Researcher: A phenylalanine on one of the target's helices has binder side chains gathered all around it. The target is an HTH arsR-type domain-containing protein from the Parcubacteria group.

Its sequence: MRILKLERVFKALANRRRLEILDYLSKRGSATVGDIAIHLDLSLKATSRHVTKLANAGLIDRMQAGTYMFYHLAPNAGLLVNQILLTPYSTE

The starting binder: DDDDDDDDDDGESEEEQLRLQARVLIILIPNGQFRDLGDLLRSRAASERVVRLVAKTFSDLNPRFADLFFAEARKFGYPIQ

In silico complex, binder last:
């Protein structure tokens, strides 16, 4: 994670929809805004706003491939996101 | 399709939002730089109720961070023990 301040990372992460995006990217690897919008059942406009907030906080990176912009978790974000989601990786 | 302004942050109950915020901080604070905690507390980005939930959790899970967290929170006027 870059040198972003705790407040900015906190505000970006304290939203259920943005956590869903991060969870999706952690499992999918990378995705376009269109892919994310379909998965979350959100408009492209709303999804783009969420993705922008996550990128500005340094939690995701973007990568251009041809005419499409793909997003993926930043190198340091995966473990942190998994801890925050308290996901059920522990089965009894 | 421009019906997106209700999906961002406002569909959750206040209690659900407080619990989410507390959960995020409980993970971030030990993984982040402790210096940034003062700025977060000063800004009131986390409400008093959120800070109280975080303090309770740290008391149970990470006593070292709990002591430091209490000191900073009291410095900025949060009434926690």
């Amino acid at each position: 994670m870059r040198i972003l301040k705790l407040e900015r990372v906190f505000k970006a992460l304290a939203n259920r929809r943005r956590l869903e995006i991060l969870d999706y990217l952690s499992k999918r690897g990378s995705a376009t805004v269109g892919d994310i919008a379909i998965h979350l059942d959100l408009s492209l406009k709303a999804t783009s706003r969420h993705v922008t907030k996550l990128a500005n906080a340094g939690l995701i990176d973007r990568m251009q491939a041809g005419t499409y912009m793909f997003y993926h978790l930043a190198p340091n974000a995966g473990l942190l996101v998994n801890q925050i989601l308290l996901t059920p990786y522990s089965t009894e | 399709d421009d019906d997106d302004d209700d999906d961002d942050d406002d569909g959750e109950s206040e209690e659900e939002q407080l619990r989410l915020q507390a959960r995020v901080l409980i993970i971030l604070i030990p993984n982040g730089q402790f210096r940034d905690l003062g700025d977060l507390l000063r800004s009131r980005a986390a409400s008093e109720r959120v800070v109280r939930l975080v303090a309770k959790t740290f008391s149970d899970l990470n006593p070292r961070f709990a002591d430091l967290f209490f000191a900073e929170a009291r410095k900025f006027g949060y009434p926690i023990q």

What surrounds that ring?

Modeller: It is target F10, contacted by Q21, V24, L25 and L28 of the binder's first helix, L40 of its second, and A45 and A46 in the following loop. All the structures and binding effects here come from calculation rather than experiment.

Researcher: The first variant combines E12G, I27L and A46S. Binder E12 forms a salt bridge with target R16, I27 lies against target Q83 and I84, and A46 meets target F10. What happens?

Modeller: Predicted binding is greatly reduced, and the binder has no reliable placement. Losing a charge pair, reshaping a helix side chain and putting a hydroxyl beside the ring could each contribute.

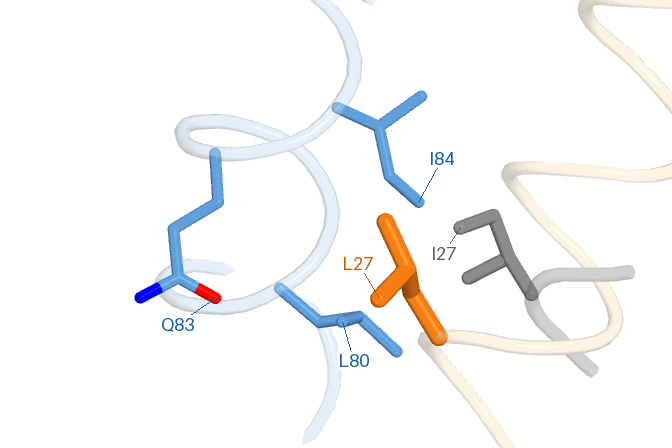
I27L near target L80, Q83 and I84, with the old side chain gray, the new one orange and target residues blue. Here and below, any dashes link polar atoms that lie close in one sampled model; the discussion ignores those that don't recur across predictions.

Researcher: What about L25I with N31P? Binder L25 rests on target F10, while N31, in a loop, grazes target L80 and Q83.

Modeller: The calculation strongly disfavors the pair and settles on no clear complex. Isoleucine branches close to the helix backbone and proline restricts the loop, so either might disturb the fit.

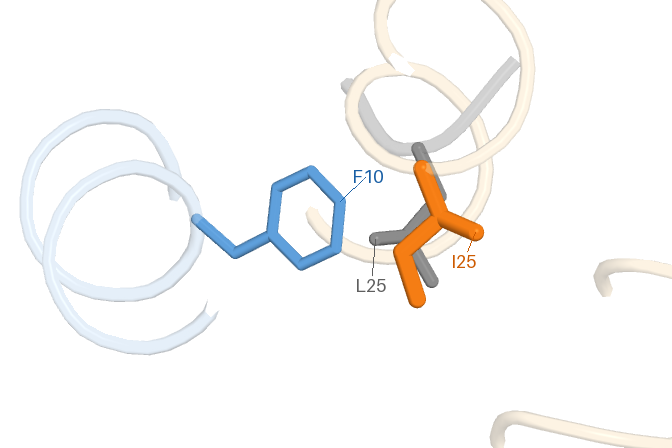
L25I beside target F10.

Researcher: And D9S with A46L? Binder D9 has no lasting target contact, and A46 touches target F10.

Modeller: The modelled interaction gets weaker. S9 stays unengaged and L46 still meets the ring, but binder L40 loses it. Binder D39 also loses its salt bridge to target K5, and S43 its hydrogen bond to target E7. The larger leucine may push the second helix aside.

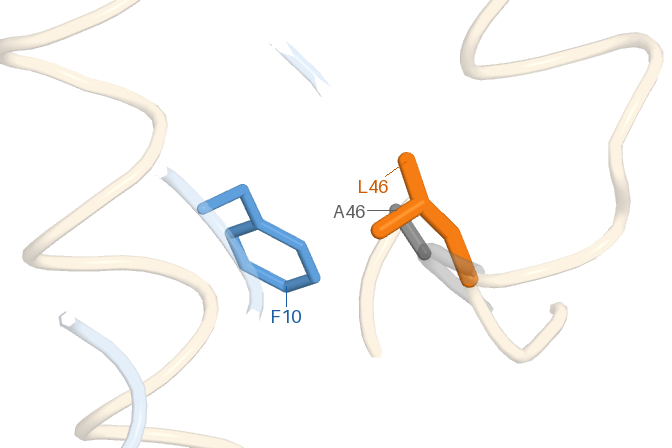
A46L beside target F10.

Researcher: Next come D4Q, D9H and L40N. Binder D4 brushes target R49, D9 is unengaged, and L40 sits against target L6, E7 and F10.

Modeller: These are expected to hurt badly, leaving the binding position uncertain. I suspect the polar asparagine, which is poorly suited to covering a leucine and an aromatic ring, though the tail also loses negative charge.

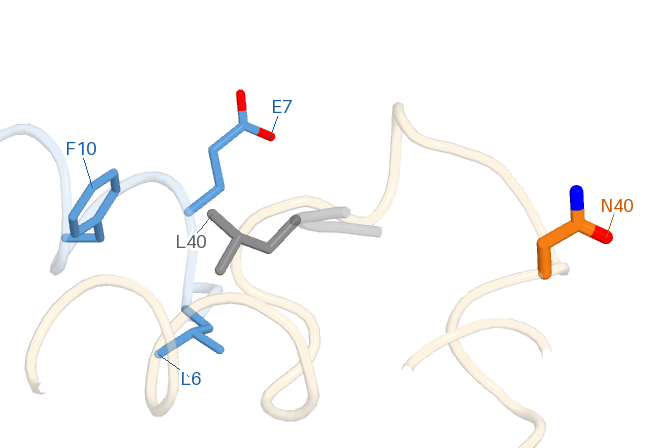
L40N overlaid on the earlier pose, with target L6, E7 and F10.

Researcher: Suppose L40, on that same patch, takes the substitution L40F, alongside D9N at the unengaged tail position?

Modeller: That is predicted to be about neutral, so the starting binder remains the best design so far. F40 keeps the leucine's partners and N9 finds none. Binder R23 gains contact with target Y89, and A45 with target E7, while the D39 and S43 polar links disappear. Position 40 seems to accommodate another large hydrophobe.

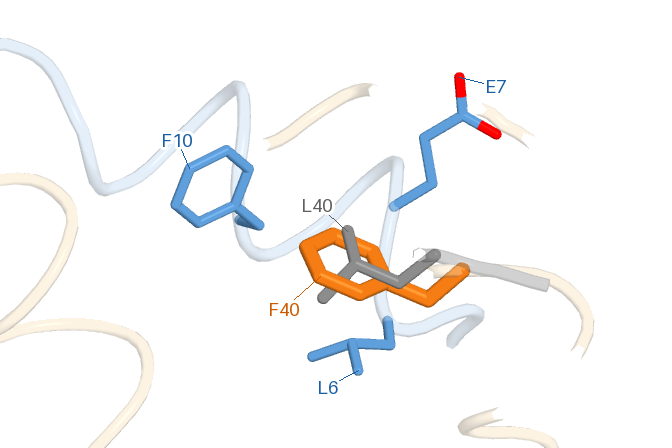
L40F among target L6, E7 and F10.

Researcher: How does E16D with A45G fare? Binder E16, in the first helix, makes no consistent target contact, and A45 touches target F10.

Modeller: The modelled interaction gets much weaker, with no dependable pose. Glycine removes a methyl from beside the ring and loosens the loop, while aspartate supports helices less well than glutamate. Either could matter.

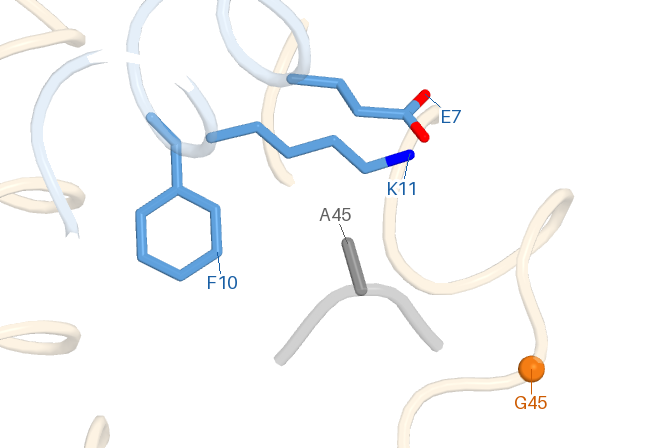
A45G overlaid on the earlier pose, with target E7, F10 and K11.

Researcher: Take L25M and L40G. Both binder leucines contact target F10, and L40 also reaches target L6 and E7.

Modeller: Predicted binding is sharply reduced, and no convincing arrangement emerges. Methionine is still hydrophobic, so the likelier cause is glycine, which removes the packing side chain and tends to destabilize helices.

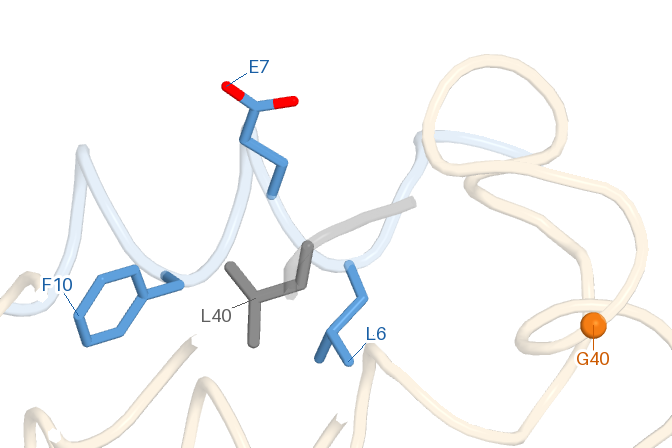
L40G overlaid on the earlier pose, with target L6, E7 and F10.

Researcher: What of E12Y and A45M, replacing the binder's salt bridge partner for target R16 and an alanine on target F10?

Modeller: Together they are predicted to be deleterious. Y12 lies against R16 without the charge pairing, though binder D10 gains a backbone hydrogen bond to that arginine. M45 reaches target E7 and F10, but binder A46 loses the ring and D39 its salt bridge. The lost charge or a crowded loop could be responsible.

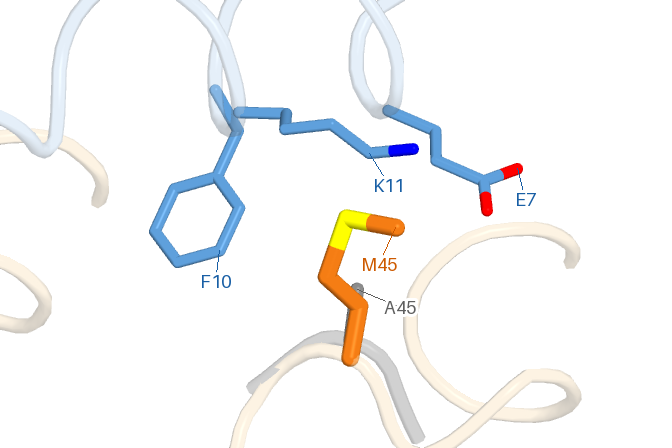
A45M near target E7, F10 and K11.

Researcher: Now R23W, I27H and L37E. Binder R23 just reaches target I84, I27 rests on target Q83 and I84, and L37 skims target L6.

Modeller: This set is heavily disfavored by the calculation, which cannot place the binder with confidence. Two hydrophobic helix residues become polar or charged and a bulky ring arrives, so there are several plausible causes.

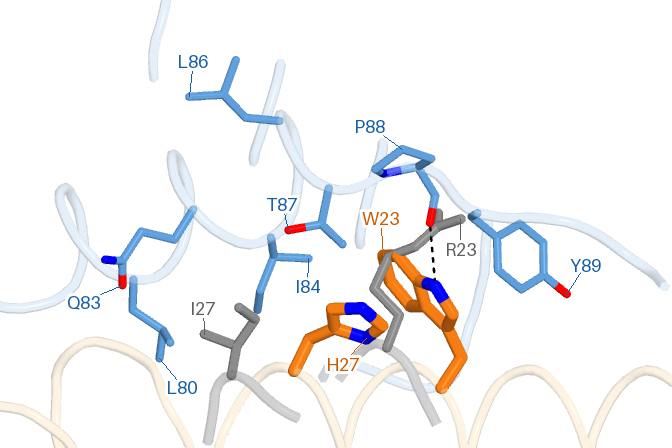
R23W and I27H near target L80, Q83, I84 and Y89.

Researcher: And L20I, R23K and A46S? Binder L20 contacts target A14, N15 and L19, R23 grazes target I84, and A46 meets target F10.

Modeller: Predicted binding is reduced by a wide margin, with no trustworthy pose. The substitutions look chemically mild, but branching, hydrogen bond geometry and polarity all change. A46S appears in the first variant too, though never alone.

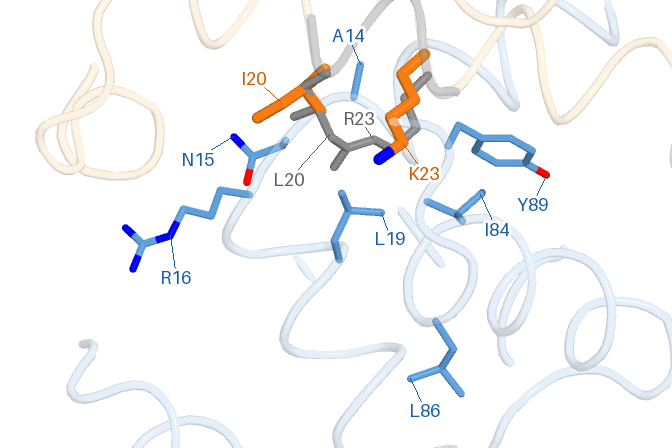
L20I and R23K with target A14, N15, L19 and I84.

Researcher: Consider Q33F with D36Q. Binder Q33 is a loop residue without a regular target partner, and D36, in the second helix, touches target L6.

Modeller: Predicted binding is improved, making this the best design so far, and both substitutions carry forward. F33 nestles against target L4, L6 and L80. Q36 contacts target K5 and L6 and hydrogen bonds to the backbone of L4 and L6. Covering leucines with a ring and satisfying backbone groups with an amide may both help. Binder A45 also gains target E7. The D39 and S43 links vanish here too, so they appear dispensable.

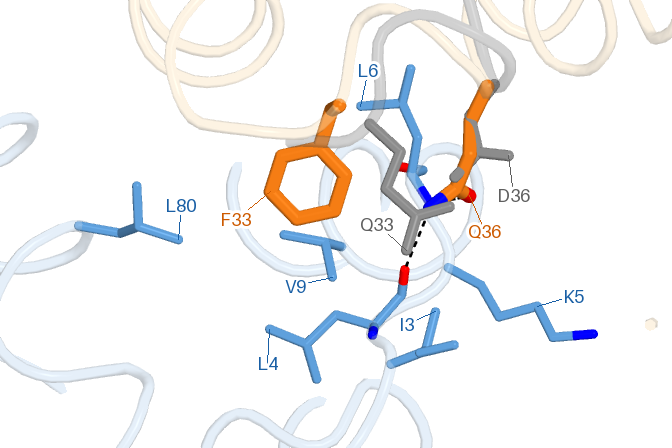
D36Q and Q33F with target L4, K5, L6 and L80.

Researcher: On that design, what do Q17D and V24T do? Binder Q17 brushes target A14, and V24 sits on target F10 and L13.

Modeller: They are expected to hurt severely, and the pose becomes unreliable. Threonine resembles valine in shape but brings a hydroxyl to a hydrophobic patch. Aspartate may also weaken the helix.

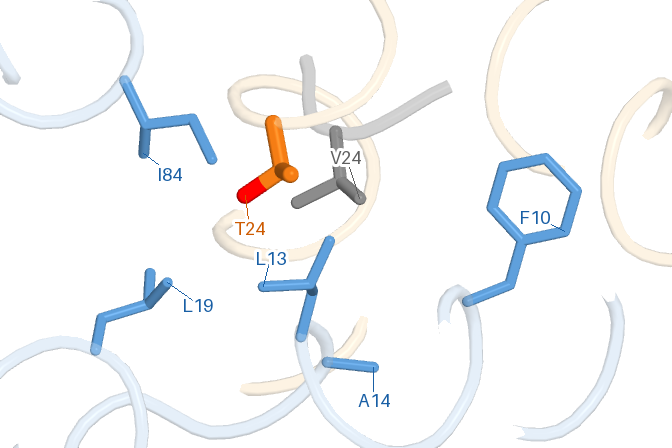
V24T among target F10, L13, A14 and I84.

Researcher: Then D9N with Q21V? Binder D9 now lightly touches target N15, R17 and H50, while Q21 lies along target F10 and A14.

Modeller: The modelled interaction gets far weaker, with no well-defined complex. D9N is part of the earlier neutral variant, which points tentatively to Q21V. A short, branched valine may not match glutamine's reach.

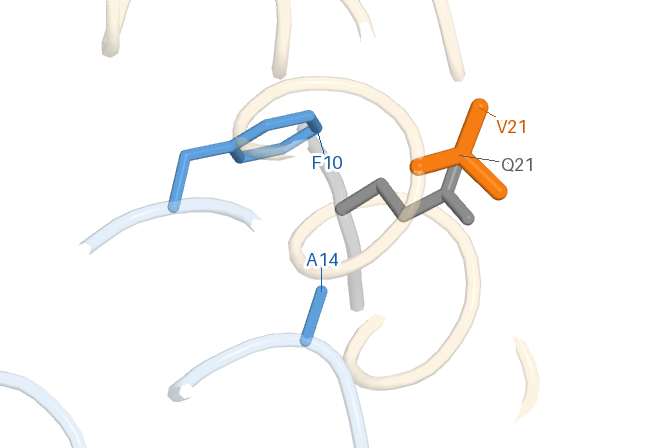
Q21V overlaid on the earlier pose, with target F10 and A14.

Researcher: Another variant has Q21M, V24P and N31L. Binder Q21 contacts target F10 and A14, V24 contacts target F10 and L13, and N31 rests on target L80.

Modeller: It is predicted to be highly deleterious, and the binder's position is unresolved. Proline probably disrupts the main binding helix, since it cannot donate a backbone hydrogen bond. That leaves little to learn about the other substitutions.

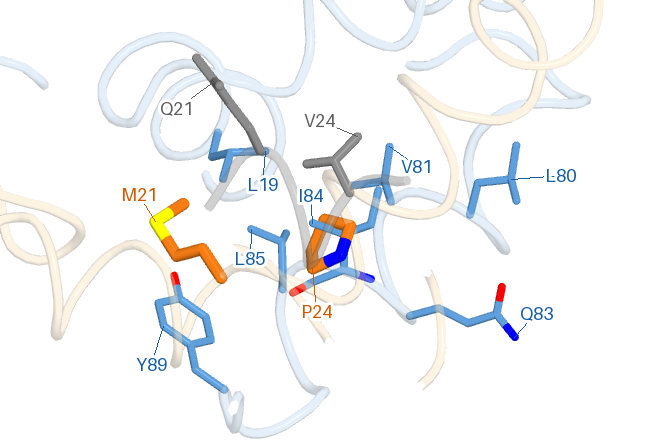
Q21M and V24P overlaid on the earlier pose, with target L19, L80, Q83 and I84.

Researcher: How about D6H, L25A and L37R? Binder D6 skims target R49, L25 presses on target F10, and L37 has slight contact with target L6.

Modeller: The calculation disfavors these strongly and offers no credible placement. Alanine would cover less of the ring, arginine may upset packing around the second helix, and histidine removes an acid near a basic surface.

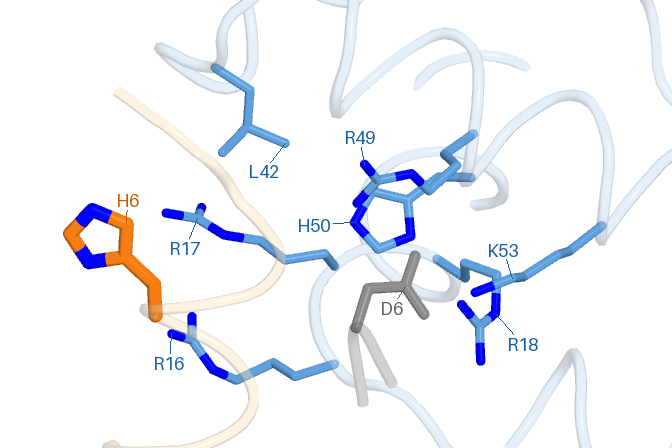
D6H overlaid on the earlier pose, with target R16, R17, R49 and H50.

Researcher: What about Q21K, K56R and L61I? Binder Q21 meets target F10 and A14, whereas K56 and L61, in the third helix, have no persistent target contacts.

Modeller: Predicted binding is much reduced, without a clear pose. Only Q21K alters an established contact, and its positive charge may suit this basic target poorly. The others could still affect the binder's fold.

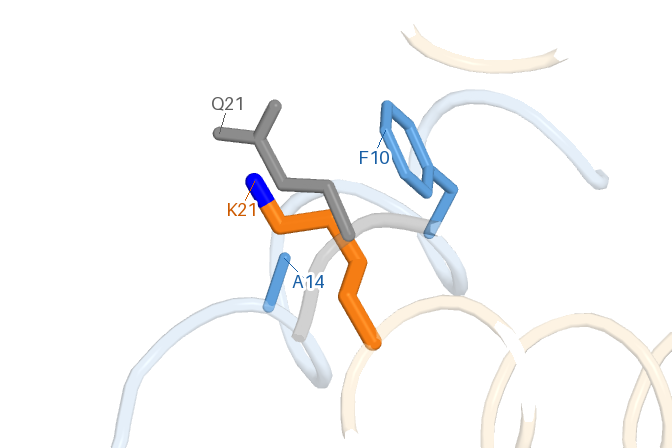
Q21K overlaid on the earlier pose, with target F10 and A14.

Researcher: Next are D5E, I27V and D60R. Binder D5 in the tail and D60 in the third helix lack steady partners, and I27 lies on target Q83 and I84.

Modeller: The modelled interaction gets stronger, so all three join the best design so far. V27 keeps isoleucine's partners, E5 reaches target R49, and R60 grazes target T91 and E92. Binder V24 gains target I84, and F33 trades target L80 for V9. The smaller valine may let the helix settle closer, and both new charges lie near opposite ones, but their contributions cannot be separated.

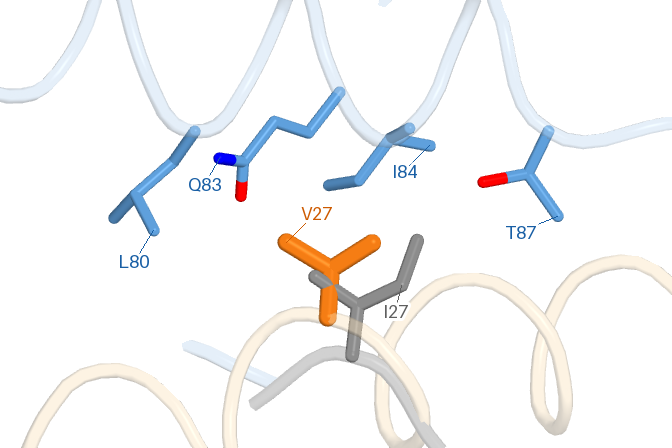
I27V near target L80, Q83, I84 and T87.

Researcher: And F33L with R60D? Binder F33 covers target L4, L6 and V9, and R60 has that light contact with target T91 and E92.

Modeller: This is expected to hurt. L33 keeps L4 and L6 but loses V9, D60 is unengaged, and binder R23 loses a hydrogen bond to the backbone of target I84. Less hydrophobic coverage, an acid near target E92, or both could explain it.

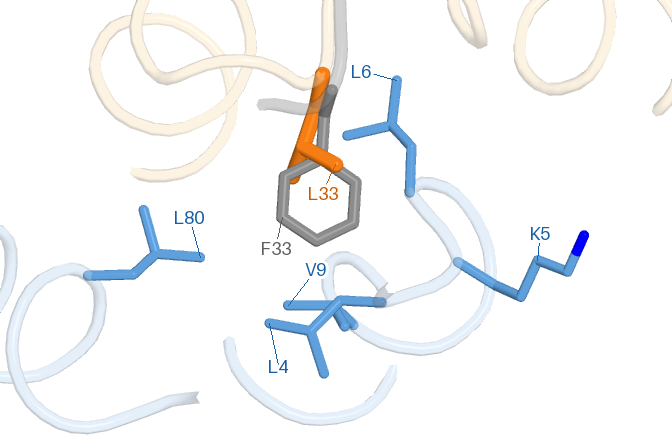
F33L with target L4, L6, V9 and L80.

Researcher: What happens with V27M, F33E and L40N? Binder V27 contacts target Q83 and I84, F33 covers target L4, L6 and V9, and L40 meets target L6, E7 and F10.

Modeller: Predicted binding is drastically reduced, and no stable placement is found. Glutamate and asparagine both bring polar groups to target L6, probably an expensive exchange for hydrophobic packing. The longer methionine may add crowding.

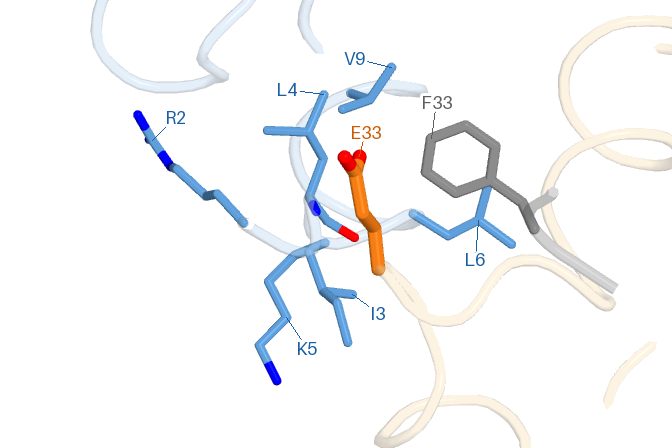
F33E overlaid on the earlier pose, with target L4, K5, L6 and V9.

Researcher: Which design comes out best overall?

Modeller: The one carrying D5E, I27V, Q33F, D36Q and D60R. Its interface is confidently modelled, and predicted binding is greatly improved over the start.

Its sequence: DDDDEDDDDDGESEEEQLRLQARVLIVLIPNGFFRQLGDLLRSRAASERVVRLVAKTFSRLNPRFADLFFAEARKFGYPIQ

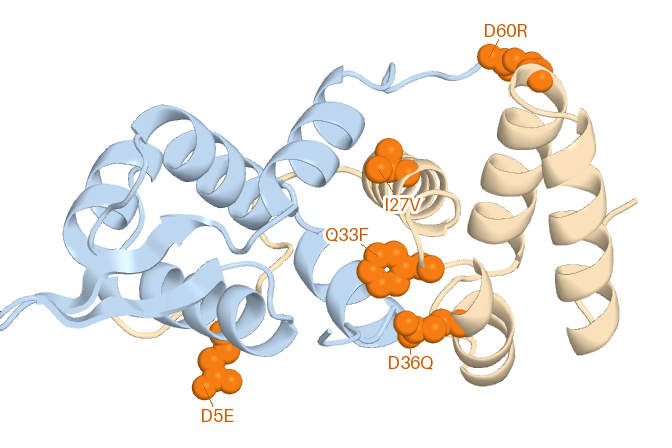
The final complex, with the target pale blue, the binder pale orange and side chains that differ from the start as orange spheres.

Researcher: So what does this target want from a binder?

Modeller: The predictions favor hydrophobic coverage of target F10 and nearby L6, V9 and L13. Binder V24, L25 and L28 supply it, with leucine or possibly phenylalanine at 40, glutamine at 21 and small alanines at 45 and 46. Binder L20 extends the contact to target A14 and L19. Compact V27 suits target Q83 and I84, while aromatic F33 and the Q36 amide engage the target's N-terminal stretch.

Around the edge, the favored design pairs binder D10 and E12 with target R17 and R16, and binder K56 with target E92. Binder R23 hydrogen bonds to the backbone of target I84 and T87.

The predictions argue against polar replacements in the hydrophobic patch, glycine or proline in the contacting helices, and bulk at 45 or 46. Because the substitutions come in groups, each preference for a single position remains an inference.